# A minibinder against riboflavin kinase

An aspartate near the end of the target's last helix is the landmark of this site, a negative charge beside a patch of methionine and leucine. The target is riboflavin kinase from a Candidatus Parcubacteria bacterium, possibly a single domain of it, and the binder has 74 residues. All structures and binding outcomes here come from computation, not experiment.

Target: MIGGIVIKGDGLGREYGYPTANLNCSKEDVTISGGVYAAWAFFENKKYKAALVIQEKPWKVEVYIMDFEGDIYGRYLEVEFVQKVSELEQFDSKEEIVEKIHADMRMIEDLL

Starting binder: QKTFPVEKDPGARLRLYEYLRENGLWNENARRFFRAFIRAYNETMEADEDGEREVDYTDEDGNVIATARIRKRR

The binder's first helix runs from the target's Glu87 past Met107 to that aspartate, Asp110. Its second helix covers the target's Leu111 and reaches a strand at Gln83 and Lys84. Each design is compared with the parent sequence, the best so far.

## 1. Tyr17 to Leu

The call for Tyr17 to Leu is that predicted binding is sharply down. In the binder's first helix, tyrosine lies against the target's Arg106, Met107 and Asp110, hydrogen bonding to Asp110 and the Arg106 backbone. Leucine has neither ring nor hydroxyl, which may explain why no reliable pose emerges.

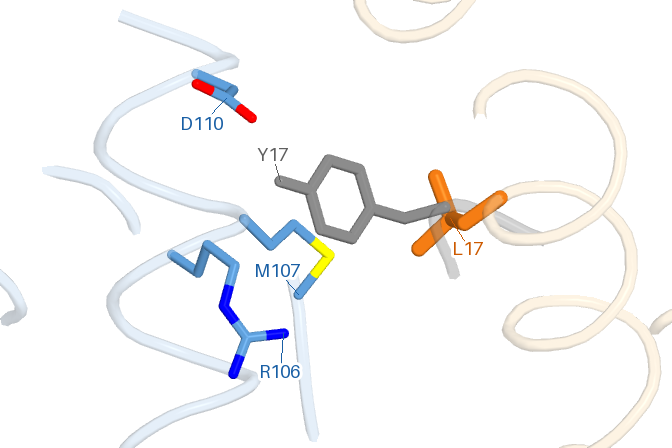
Tyr17 to Leu on the parent's pose, with the old side chain gray, the new one orange and the target's Arg106, Met107 and Asp110 blue. The close-ups each come from a single predicted structure, whose polar contacts are dashed; only those that persist from model to model count as bonds in the text.

## 2. Phe34 to Asp, Asn42 to Ser

Per the model, Phe34 to Asp with Asn42 to Ser probably lowers affinity, and the binder's placement becomes uncertain. In the parent's second helix, Phe34 rests on the target's Met107 and Leu111, while Asn42 hydrogen bonds to its Lys84 backbone. A charge on that nonpolar patch or serine's shorter reach could be responsible.

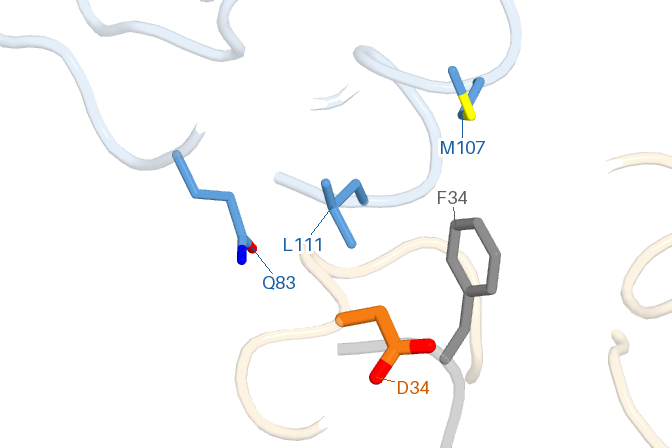
Phe34 to Asp on the parent's pose, near the target's Gln83, Met107 and Leu111.

## 3. Phe34 to Leu

Phe34 to Leu appears highly beneficial to predicted binding. Leucine touches the same target residues, Met107 and Leu111, so new partners do not explain the gain. A smaller nonpolar side chain may simply fit better. This design becomes the parent sequence.

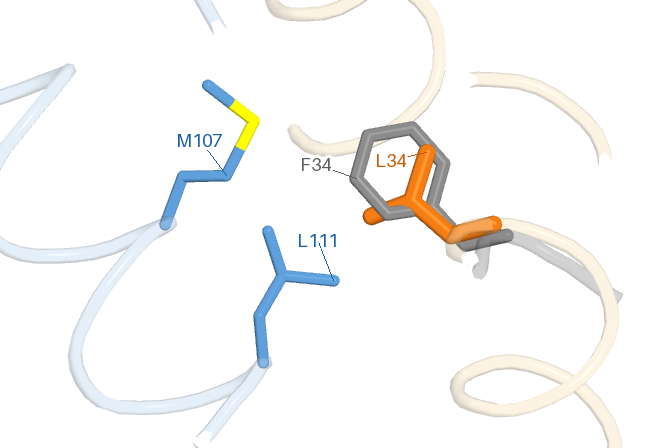
Phe34 to Leu beside the target's Met107 and Leu111.

## 4. Leu14 to Asp, Arg21 to Met

The variant with Leu14 to Asp and Arg21 to Met is predicted to bind far worse, and has no dependable pose. In the parent's first helix, Leu14 covers the target's Ala103 and Met107, and Arg21 forms a salt bridge with its Asp110. One replacement brings charge to a greasy surface and the other removes an ion pair; either could hurt.

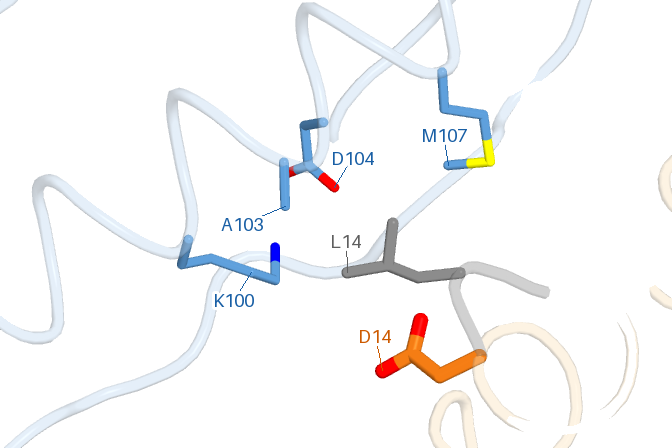
Leu14 to Asp on the parent's pose, near the target's Ala103, Asp104 and Met107.

## 5. Arg13 to Glu, Glu18 to Gln

Arg13 to Glu with Glu18 to Gln is annotated as strongly affinity-lowering in the prediction. The binder's Arg13 normally lies on the target's Val85 and pairs with Glu87, which glutamate would be expected to repel. The binder docks differently, with Glu13 meeting the target's Arg75 and Tyr76 backbone. Binder Glu18 only grazes the target's Ala103, and Gln18 has no lasting contact, so the charge reversal is the likelier, though unproven, cause.

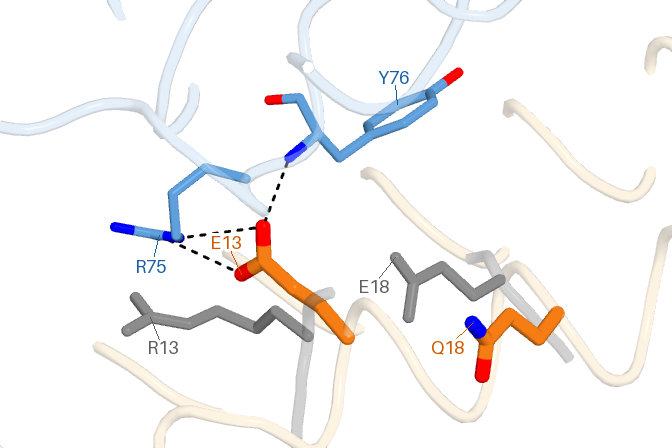
Arg13 to Glu and Glu18 to Gln, with the old binder laid onto the new pose near the target's Arg75 and Tyr76.

## 6. Asp9 to Ala

For Asp9 to Ala, the computed call is flat. Neither side chain makes steady contact with the target from this binder loop, and the parent sequence stays.

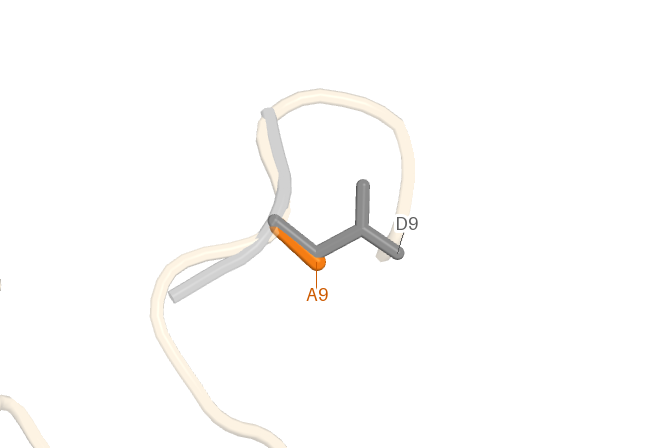
Asp9 to Ala, with no target residue close enough to draw.

## 7. Arg13 to Ile, Tyr17 to Glu

Arg13 to Ile with Tyr17 to Glu probably lowers affinity steeply, per the model, which cannot settle on a pose. Isoleucine cannot pair with the target's Glu87, and glutamate trades a ring for a negative charge near the target's Asp110. Their separate costs are unknown.

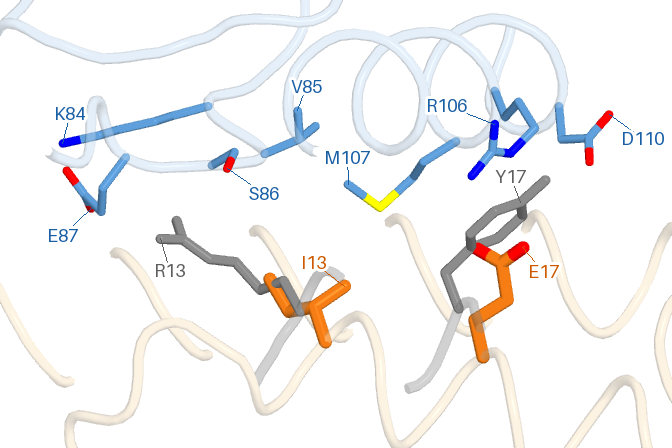
Tyr17 to Glu and Arg13 to Ile on the parent's pose, near the target's Val85, Glu87, Met107 and Asp110.

## 8. Arg13 to Met, Trp26 to Gln

Arg13 to Met with Trp26 to Gln appears very detrimental to modelled binding, leaving no trustworthy pose. Methionine is long but lacks the charge to pair with the target's Glu87. In the loop between the binder's helices, glutamine gives up the broad ring that rests against the target's Asp110. Both losses may matter.

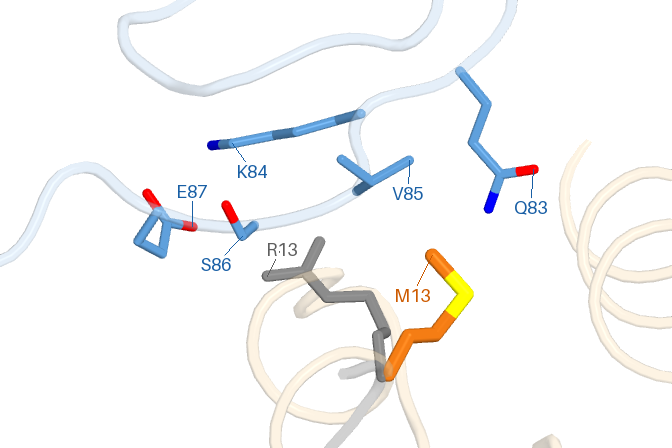
Arg13 to Met near the target's Val85, Ser86 and Glu87.

## 9. Arg35 to Met, Asn42 to Gln

The variant with Arg35 to Met and Asn42 to Gln is expected to bind much worse, and its docking is unresolved. In the parent's second helix, Arg35 touches the target's Leu111 and hydrogen bonds to its backbone, a bond methionine's side chain cannot donate. Glutamine keeps the amide of Asn42 but may be too long for the target's Lys84 backbone.

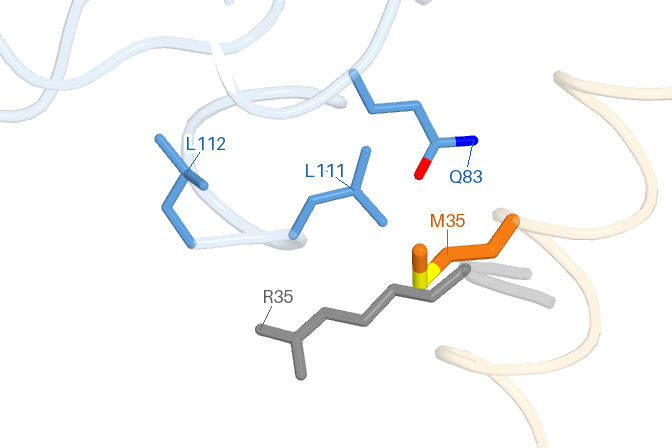
Arg35 to Met near the target's Gln83, Leu111 and Leu112.

## 10. Pro5 to Tyr, Arg35 to Met

Pro5 to Tyr with Arg35 to Met is annotated as affinity-enhancing by the model, and both replacements enter the parent sequence. Binder Met35 lies against the target's Gln83 and Leu111 and makes a backbone hydrogen bond to Gln83. The binder's Ile38 trades Leu111 for Val85, its Glu46 gains a salt bridge with Lys84, and its Arg31 loses a bond to the Asp110 backbone.

Neither proline nor tyrosine at position 5, in the binder's first strand, steadily touches the target, but the credit cannot be divided. Met35 is evidently acceptable here, which casts suspicion on Gln42 in design 9.

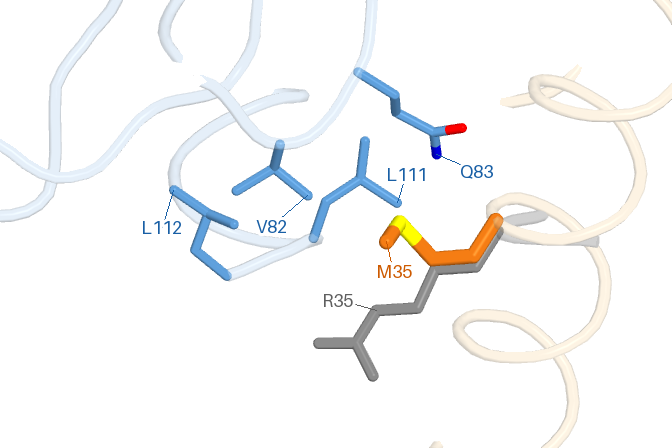
Arg35 to Met beside the target's Val82, Gln83 and Leu111.

## 11. Arg13 to Pro

Here is the call for Arg13 to Pro: predicted binding is far down. Proline only brushes the target's Val85 and Met107, and the salt bridge to Glu87 is gone. It may also distort the binder's helix, so this does not test charge alone.

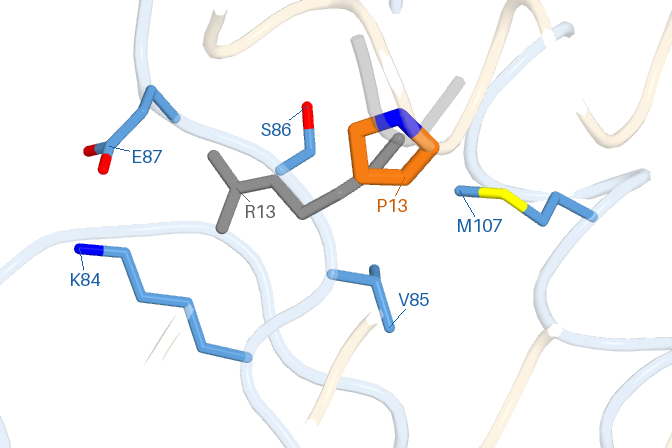
Arg13 to Pro near the target's Val85, Glu87 and Met107.

## 12. Leu34 to Lys

According to the model, Leu34 to Lys probably weakens affinity greatly. Leucine sits on the target's Leu111, whereas lysine pairs with its Glu89 in a different pose. The original patch seems to suit an uncharged side chain, consistent with the aspartate in design 2.

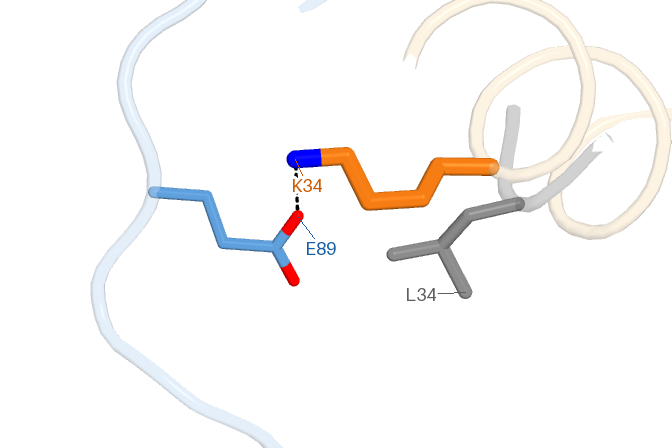
Leu34 to Lys, with the old binder laid onto the new pose near the target's Glu89.

## 13. Arg13 to Ile, Arg31 to Lys

Arg13 to Ile with Arg31 to Lys appears severely detrimental to predicted binding. In the binder's second helix, Lys31 preserves arginine's packing and backbone bond with the target's Leu111. Ile13, however, touches Met107 instead of Val85 and Glu87, making it the stronger suspect. The binder's Met35 also loses its packing on Gln83, and its Glu46 the bridge to Lys84.

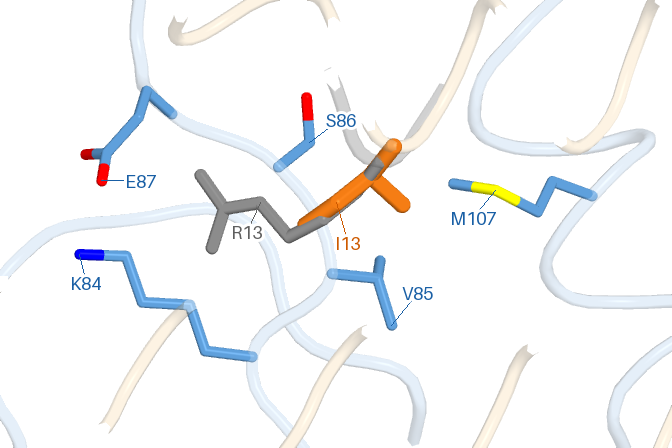
Arg13 to Ile near the target's Val85, Glu87 and Met107.

## 14. Arg39 to Leu

The Arg39 to Leu variant is predicted to bind about as well, and is not carried forward. This second-helix position goes from a backbone hydrogen bond with the target's Gln83 to a glancing touch. Gln83 also loses its bond with binder Met35 and packing with Ile38. New contacts from the binder's Asn42 to Gln83 and Arg13 to Glu87 may compensate.

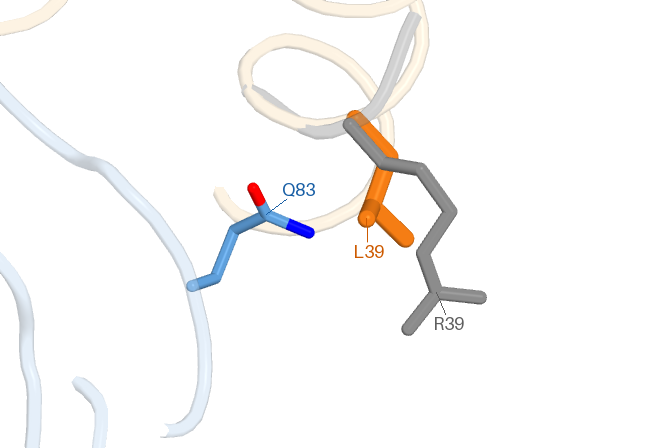
Arg39 to Leu beside the target's Gln83.

## 15. Pro10 to Asn

Pro10 to Asn is annotated as affinity-preserving in the prediction, so the parent sequence stays. Both side chains lean on the target's Glu87 from a binder loop, suggesting that this contact does not require proline. Binder Met35 stops packing against Gln83, at no evident cost.

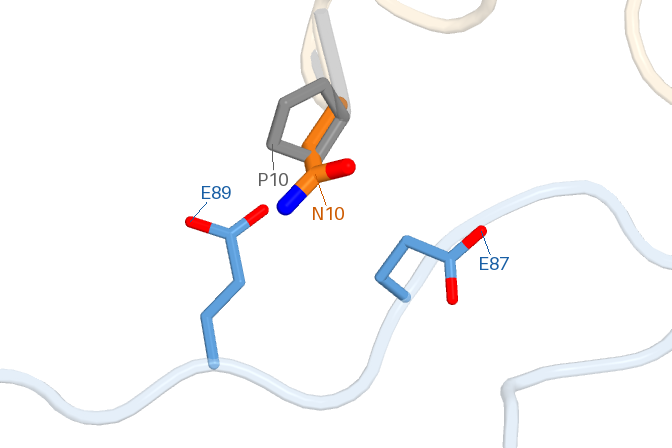
Pro10 to Asn near the target's Glu87 and Glu89.

## 16. Arg13 to His, Glu46 to Pro

For Arg13 to His with Glu46 to Pro, the computed call is that binding is steeply down. Histidine touches the target's Val85 and Met107 and bonds to the Val85 backbone, but does not pair with Glu87. Proline removes the salt bridge to the target's Lys84 and may disturb the second helix. The pose shifts, and binder Leu14 leaves Ala103. Either lost ion pair could contribute.

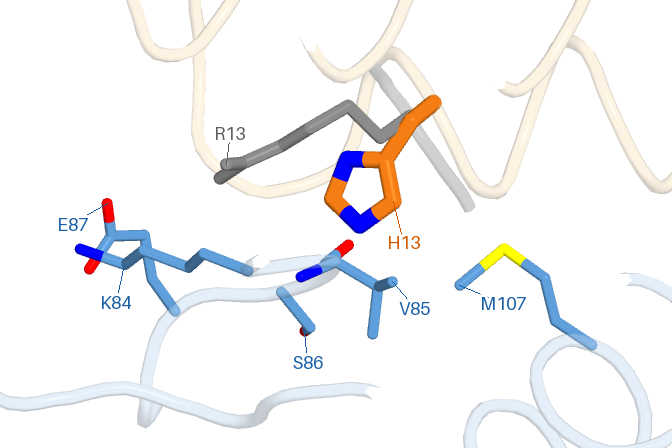
Arg13 to His near the target's Val85, Glu87 and Met107.

## 17. Ile38 to Val

Per the model, Ile38 to Val probably leaves affinity about unchanged, and it is not kept. The shorter side chain retains the target's Gln83 but no longer reaches Val85. Gln83 loses its bond with binder Met35 while gaining packing from Arg39 and a hydrogen bond from Asn42, so its partners seem able to rearrange.

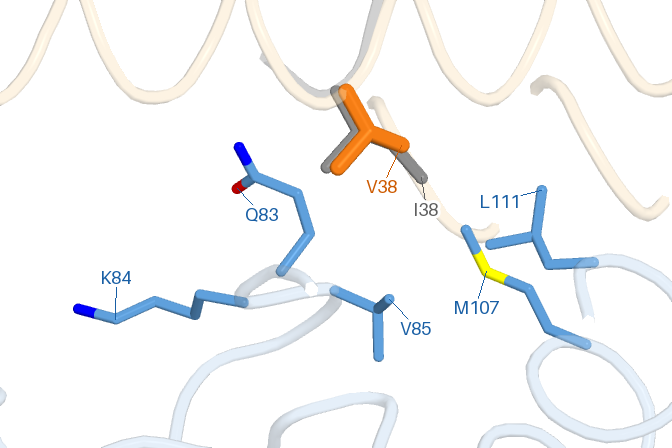
Ile38 to Val near the target's Gln83, Val85 and Leu111.

## 18. Arg13 to Glu, Tyr17 to Met

Arg13 to Glu with Tyr17 to Met appears highly detrimental to predicted binding, and no convincing pose is found. Glutamate would face a like charge at the target's Glu87, while methionine lacks the hydroxyl tyrosine offers near Asp110. Either could account for the decline.

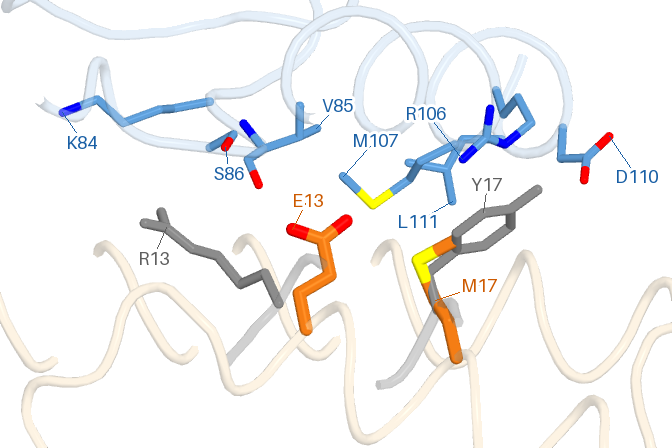
Tyr17 to Met and Arg13 to Glu on the parent's pose, near the target's Val85, Arg106, Met107 and Asp110.

## What this target wants

The best is design 10, carrying Pro5 to Tyr, Phe34 to Leu and Arg35 to Met. It is predicted to bind far better than the start, with a confidently modelled interface.

Final binder: QKTFYVEKDPGARLRLYEYLRENGLWNENARRFLMAFIRAYNETMEADEDGEREVDYTDEDGNVIATARIRKRR

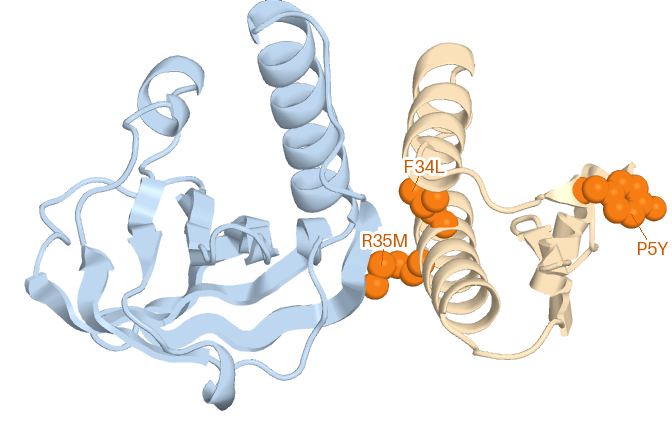
The final complex, with the target pale blue, the binder pale orange and side chains that differ from the start as orange spheres.

In the binder's first helix, the predictions favor Arg13, spanning the target's Val85 and Glu87, and Tyr17, supplying a ring and hydroxyl at Arg106, Met107 and Asp110. Every design altering either fares far worse, although most carry a second replacement. Nonpolar Leu14 on the target's Ala103 and Met107, and Arg21 and Trp26 at Asp110, look worth keeping on evidence from paired replacements alone.

In the second helix, the predictions favor a compact nonpolar residue at position 34 against the target's Leu111, with leucine well ahead of phenylalanine. They also support Met35, in company with Tyr5, and tentatively Asn42 and Glu46 facing the target's Lys84. Binder positions 9, 10, 38 and 39 each tolerate the replacement tried. The choices to avoid are charge at 14 or 34, acidic residues facing the target's Glu87 or Asp110, and proline in the contacting helices.